User: The target is a DUF2158 domain-containing protein from Acinetobacter.

Target sequence: MGIQAEVSFQPGDVVKLKSGGVKMTVSHQTSADSYFCVWFNKNDDLQSTTVKVNVLEACKEPERSQAAPLKTQHSW

Starting antibody Fv: VH: EVQLVESGAEVKKPGASVKVSCKASGYTFTRYFMHWVRQAPGQRLEWMGWILPSNGETKYSQKFQDRVTITRDTSASTAYMELSSLRSEDTAIYYCARDLLGRKGGGRIHSAFSLEYWGQGTLVTVSS VL: QSALTQPASVSGSPGQSITISCTGTSSDIGSFDGVSWFQQHPGKAPKLMLYDVSKRPSGVSSRFSGSKSGNTASLTISGLQAEDEADYYCSSVTSNTRVVFGGGTKLTVL

Predicted complex (target, then binder):
């Protein structure tokens, strides 16, 4: 079986398992096909794991921390 | 304010073990990797390993992996480094250092290892 | 485990710029931007001067700058001052999820 698609990620990319689950941040590549990934669990504890690229997919969801103030600039 | 306070200097004989502690304050202990780095007199910095305090996972330098054990006590916000089978060349200052990886900024988790805060260092002297 | 290669010493006069190199491999500097630089004065713990190749922590002078090309990272100190005289170390993350330091460079300000 040959690997035809070249899927790669960069440090800082947000990914998840193709089957679902938590969003993880890519730290760095550990081998030709694996990445060291980190995230915070619900208790705000840092977690890490090494995951093969073939089971990961990119996350494109916008970061919600940017919720604008109620009246962004016009009250001035 | 982030502080890392290490245990006091130790004098040991060859063949003994030493355990150095590093008490963290000013931040949530389980949010960051902790590293141990040593420096023999007049010599370069040597990375010994890291621990992820949330679950106790470790990674060790290949040079030290047969003799070093890094642990933590999350209820005490304290990391430990134990080095066994001491030799005279293990005479060094041993530092703990908190990693930057995992810090949030601008809505993103920082993803690269960097040793941002350091303890004051613990001198371990091994002499017969 | 291979140390990153740094020159043993460099020197410069006050007001000049100097550059310290840090050379690794594709298993560290060549593949990752997790490169840090540390300043160490005698008897003191190292101080983080740069991370992620070129980013400065709060409180670090803009006289310190960094770059990377291929397998080599560089620290540049402009406007050299007497207090810059110290040992300088680079470090990088590795593909084995470890950290490696360079051998250190002694900077002398003449």

All structures and binding changes here are computational predictions, not observations.

Numbering each chain sequentially, with H: for heavy, L: for light and no prefix for the target, take H:Y32T. This CDR-H1 tyrosine only grazes L46. Is the swap predicted to weaken or strengthen binding?

Reply: It is predicted to weaken it. Threonine still grazes L46, and H:K104 gains a salt bridge with D44, so the contacts don't explain the decline. The ring may help support the loop.

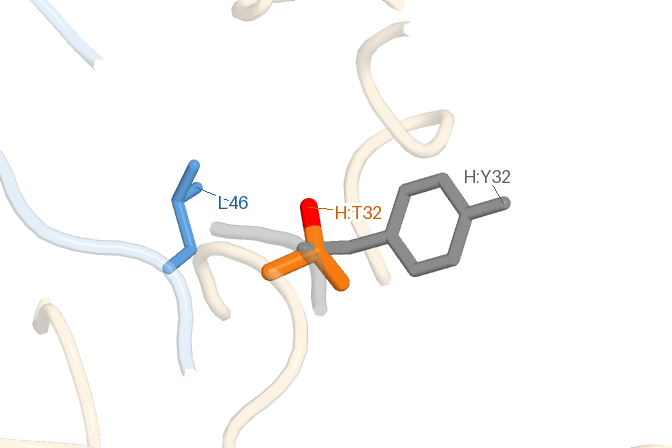
H:Y32T beside L46, with the old side chain gray, the new one orange and target residues blue. Dashes in these pictures mark polar contacts in a single prediction; some don't hold up in repeat predictions, and the text doesn't count them.

User: In CDR-L3, L:V93 rests against H28, while L:N96 has no lasting contact. With L:V93L and L:N96G, would the modelled binder hold on more firmly?

Reply: Yes, more firmly, and both swaps carry forward. Leucine keeps the H28 contact and glycine brushes T30, though H:S54 loses its packing with D45, and L:F32 with Q29. Leucine may fit the histidine ring better, or glycine may ease the loop's turn; their effects can't be separated.

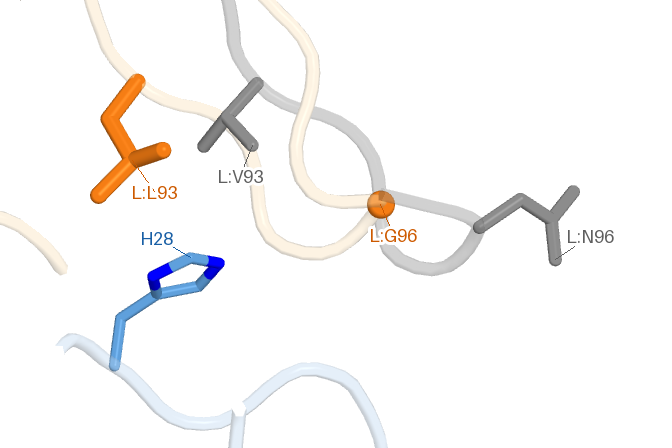
L:V93L and L:N96G, shown with H28.

User: Now L:L93 lies against H28, and L:S95 just reaches T30. Does a variant with L:L93K and L:S95N outperform the best design so far?

Reply: No, it is predicted to underperform. Both contacts persist, and H:R103 gains packing with F40 and a salt bridge with D44. A charge beside H28 may be unwelcome, but the asparagine could also be responsible.

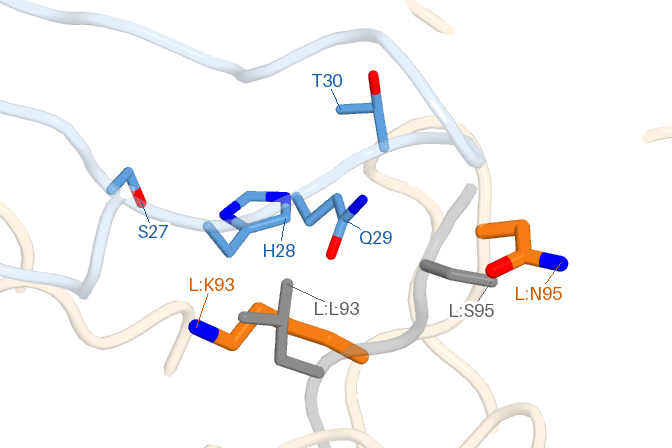
L:L93K and L:S95N near S27, H28, Q29 and T30.

User: H:L52, in CDR-H2, lies along L46, Q47 and S48, and L:L93 meets H28. Do H:L52I and L:L93F improve predicted binding?

Reply: No, they bring a large regression, and the binder can't be placed reliably. Isoleucine branches closer to the backbone and phenylalanine is bulkier, so either could spoil a close fit.

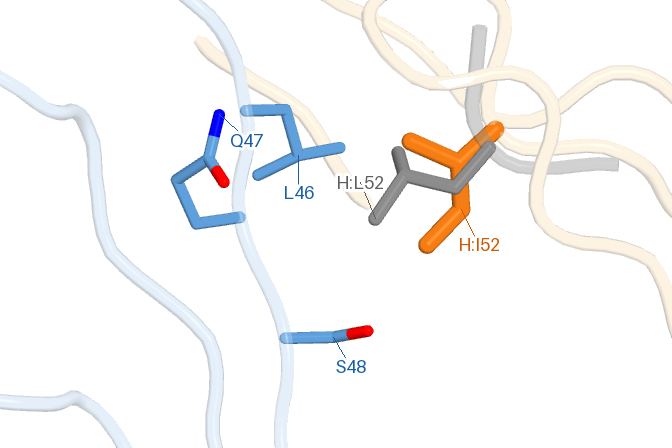
H:L52I beside L46, Q47 and S48.

User: L:T97 hydrogen-bonds to H28 and nestles against H28 and F36. Does L:T97Y weaken or strengthen the association?

Reply: It weakens it greatly in the prediction. Tyrosine touches both residues but loses the hydrogen bond, and the binder moves. New contacts from H:R103 to F40 and D44, and from L:F32 to Q29, don't compensate. The spot probably suits a small polar side chain.

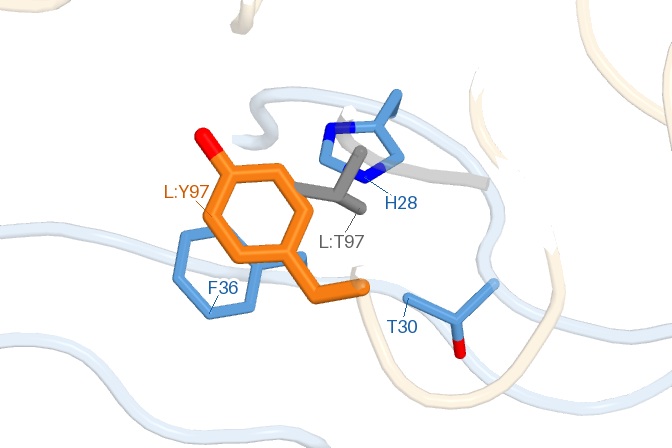
L:T97Y among H28, T30 and F36.

User: H:I109, in CDR-H3, sits against T25 and F40, while L:D52 stays clear of the target. Would H:I109S with L:D52V give a firmer hold?

Reply: No, the predicted hold is about as firm as before, so neither is kept. Neither new residue engages the target, while H:R108 settles against P11. The isoleucine's packing may be dispensable, or its loss may be offset.

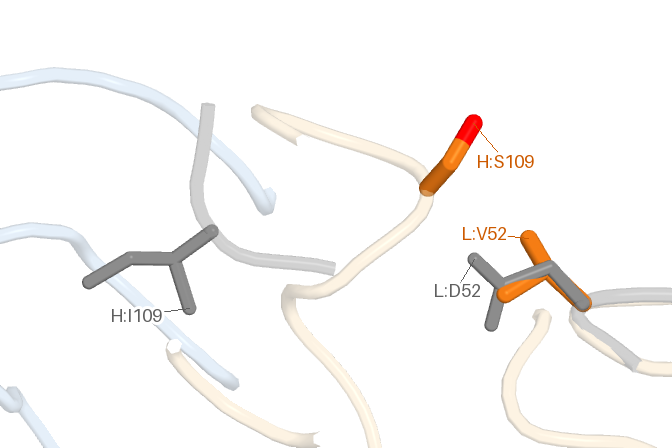
H:I109S and L:D52V, with the old binder overlaid on the new pose and no target residue near enough to draw.

User: H:A112 has no stable contact, and L:L93 touches H28. Does combining H:A112V and L:L93E beat the best design so far?

Reply: No, its computed binding is far worse. Glutamate still meets H28 and valine stays off the target, so the contacts offer no explanation. Partly burying a charge could be costly, or valine could distort CDR-H3.

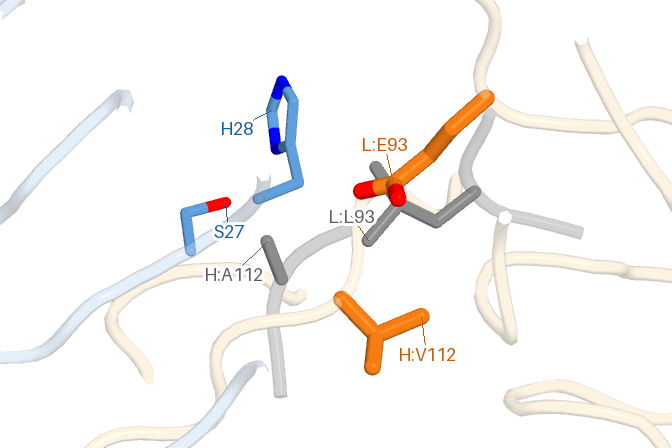
L:L93E and H:A112V, shown with S27 and H28.

User: L:K55 lies off the interface, whereas L:T97 contacts H28 and F36. Are L:K55H and L:T97W an improvement?

Reply: No, a large predicted regression. The histidine remains out of contact, and tryptophan leaves H28 and F36 for T30. The binder repositions, bringing L:F32 against Q29 and T30, and H:S54 against D45. This swap isn't isolated, but the tyrosine result also suggests that large rings fit poorly at L:97.

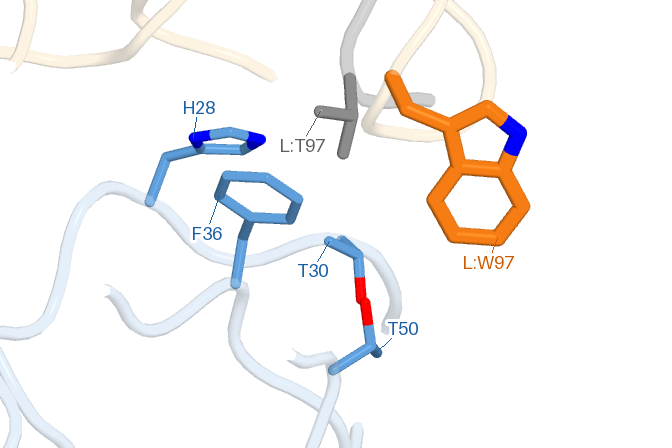
L:T97W with H28, T30, F36 and T50.

User: H:S54 hydrogen-bonds to Q47 and the L46 backbone, and H:L101 leans on V38. Do H:S54A and H:L101A weaken or strengthen binding?

Reply: They are expected to weaken it. H:A54 touches D45 but makes neither hydrogen bond, and H:A101 falls short of V38. H:R31 also loses its salt bridge and packing with D44, though H:F113 gains contact with F36. Any of these losses could contribute.

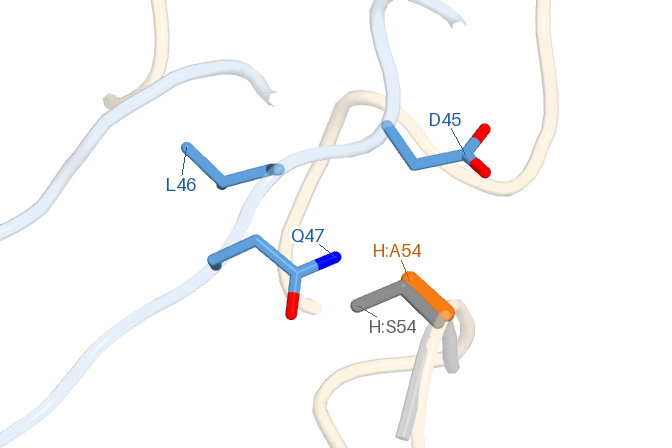
H:S54A beside D45, L46 and Q47.

User: L:S95 makes only glancing contact with T30. Would L:S95G make the binder hold on more firmly?

Reply: No, less firmly, as modelled. Glycine leaves T30, L:T97 lets go of H28, and H:W50 loses F36. That is despite new contacts from H:R31 to the D44 backbone, H:S54 to D45 and H:F113 to F36. Serine may help shape CDR-L3 so that L:T97 reaches its partner.

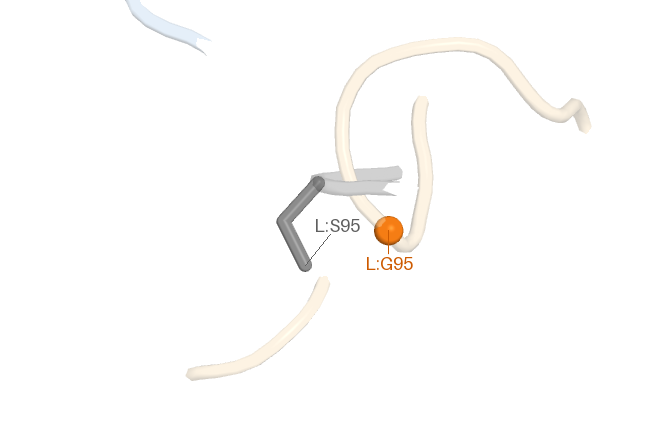
L:S95G, with the old binder superimposed on the new pose and no target residue within drawing range.

User: H:R31 lies against F40 and D44 and forms a salt bridge with D44. Does H:R31V outperform the best design so far?

Reply: No, it is predicted to underperform badly, and no dependable binding arrangement emerges. Valine lacks both arginine's reach and its charge, which probably removes an anchor at this aromatic and acidic patch.

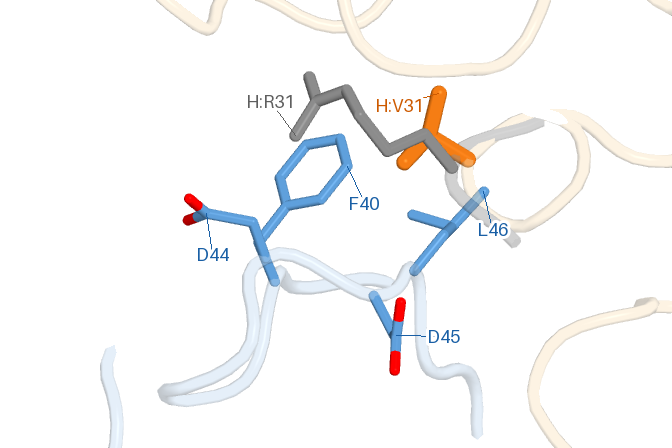
H:R31V near F40, D44, D45 and L46.

User: Does H:S54L, replacing the serine that bonds to Q47 and the L46 backbone, represent an improvement?

Reply: No, predicted binding regresses sharply, and the binder's position becomes uncertain. Leucine has no hydroxyl for those bonds, and it likely crowds the target strand as well.

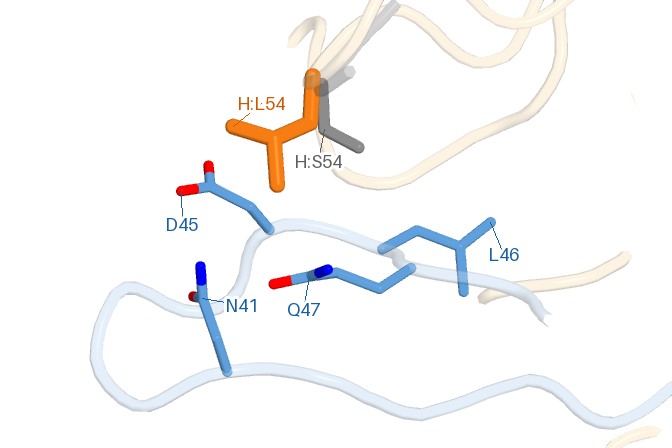
H:S54L with N41, D45, L46 and Q47.

User: What about H:S54F at that same hydrogen-bonding site, plus L:F32W, where phenylalanine skims Q29? Weaker or stronger?

Reply: Much weaker, by prediction. The binder sits differently, with H:F54 against D45 and Q47, and L:W32 against H28 and Q29. The tryptophan's share is unknown, but every variant lacking the serine hydroxyl has fared worse, suggesting that packing is a poor substitute for its bonds.

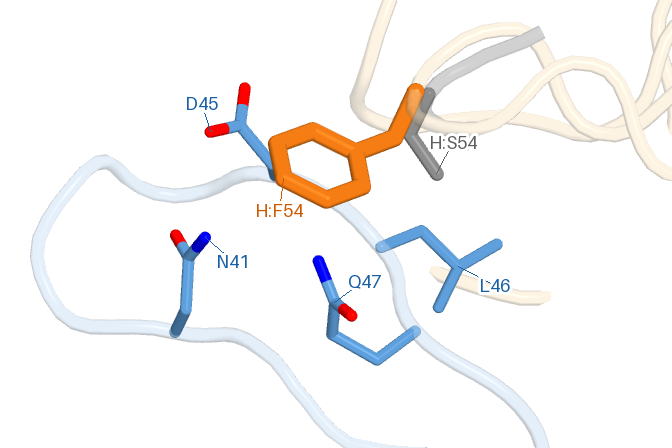
H:S54F with N41, D45, L46 and Q47.

User: H:L101 contacts V38, and H:I109 contacts T25 and F40. With H:L101W and H:I109D, would the hold be firmer?

Reply: No, it is computed to be looser. Tryptophan keeps V38, aspartate loses both partners, and the binder shifts. Since the H:I109S variant loses that packing without a net cost, tryptophan's bulk or aspartate's charge seems a likelier cause.

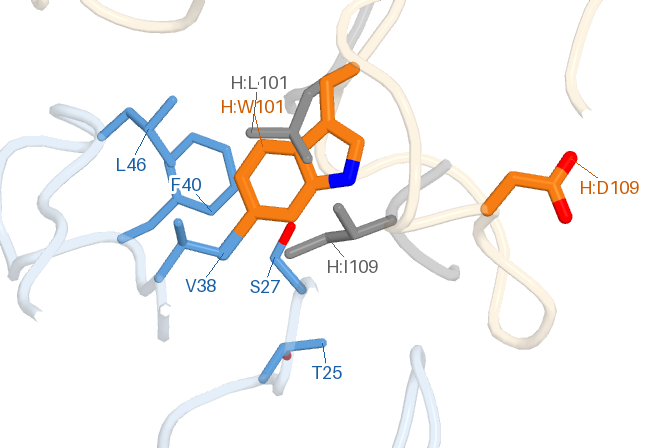
H:L101W and H:I109D with T25, S27, V38, F40 and L46.

User: H:T30 touches and hydrogen-bonds to D45, and makes a backbone-to-backbone bond with L46. H:N55 hardly reaches Q47. Do H:T30K and H:N55Q outperform the best design so far?

Reply: Yes, they are predicted to outperform it, and both are kept. Lysine forms a salt bridge with D45 while preserving the packing and backbone bond. The longer glutamine lies against Q47 and hydrogen-bonds to it and to the S48 backbone. Both plausibly help by matching this acidic, polar stretch, but neither is tried alone.

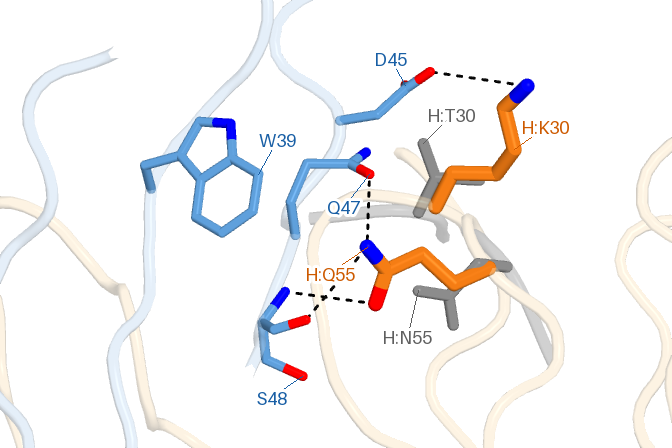
H:T30K and H:N55Q with W39, D45, Q47 and S48.

User: H:S111 hydrogen-bonds to S27 through its own backbone. Is H:S111V an improvement?

Reply: Yes, a predicted improvement, and it carries forward. The backbone bond survives, valine tucks against P11 and S27, and H:L101 now reaches L46. The bond needs no hydroxyl, so valine probably adds nonpolar packing at little cost.

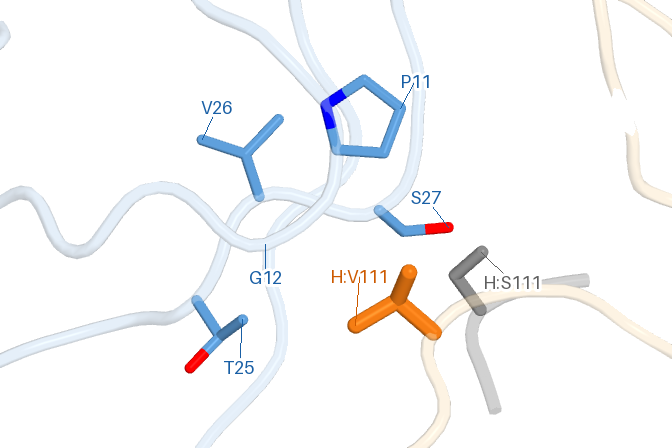
H:S111V with P11, G12, T25, V26 and S27.

User: H:L52 still rests along L46, Q47 and S48. Does H:L52F weaken or strengthen the association?

Reply: It is predicted to weaken it severely, leaving no trustworthy model of the complex. Together with the variant containing H:L52I, this suggests that leucine's shape matters here, beyond being hydrophobic.

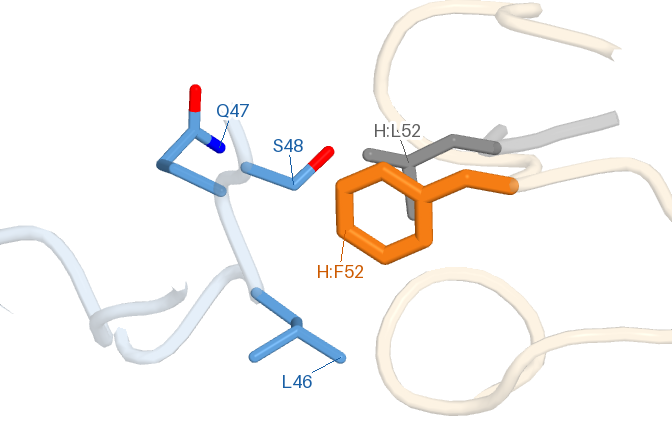
H:L52F beside L46, Q47 and S48.

User: Which design comes out best, and what does this target want?

Reply: The best combines H:T30K, H:N55Q, H:S111V, L:V93L and L:N96G. It is predicted to bind far better than the start, with a confidently modelled interface.

Its sequence: VH: EVQLVESGAEVKKPGASVKVSCKASGYTFKRYFMHWVRQAPGQRLEWMGWILPSQGETKYSQKFQDRVTITRDTSASTAYMELSSLRSEDTAIYYCARDLLGRKGGGRIHVAFSLEYWGQGTLVTVSS VL: QSALTQPASVSGSPGQSITISCTGTSSDIGSFDGVSWFQQHPGKAPKLMLYDVSKRPSGVSSRFSGSKSGNTASLTISGLQAEDEADYYCSSLTSGTRVVFGGGTKLTVL

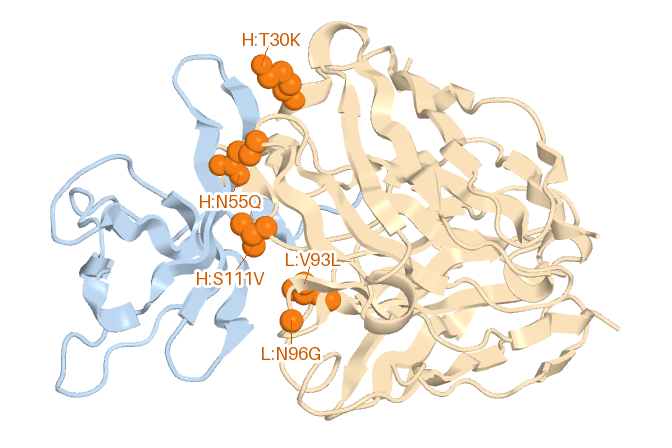
The final complex, with the target pale blue, the binder pale orange and changed side chains as orange spheres.

Along the target strand from D44 to S48, the predictions favor positive charges and well-placed hydrogen bonds. H:R31 pairs with D44 and H:K30 with D45, the small H:S54 bonds to L46 and Q47, and H:Q55 and H:E57 extend the network to S48. H:L52 supplies close packing beside them.

Elsewhere they favor moderately sized nonpolar side chains: H:V111 at P11 and S27, H:L101 at V38 and L46, and L:L93 at H28. H:F33, never varied, covers F36 and L46, while H:I109 looks more negotiable. H28 also appears to want a compact hydrogen-bonding partner in L:T97, supported by serine at L:95.

They disfavor large rings at H:52, H:54 and L:97, and losing the H:R31 charge or the H:S54 hydroxyl. Charges at L:93 and replacements for H:L101 also look unpromising, though that evidence comes only from paired swaps.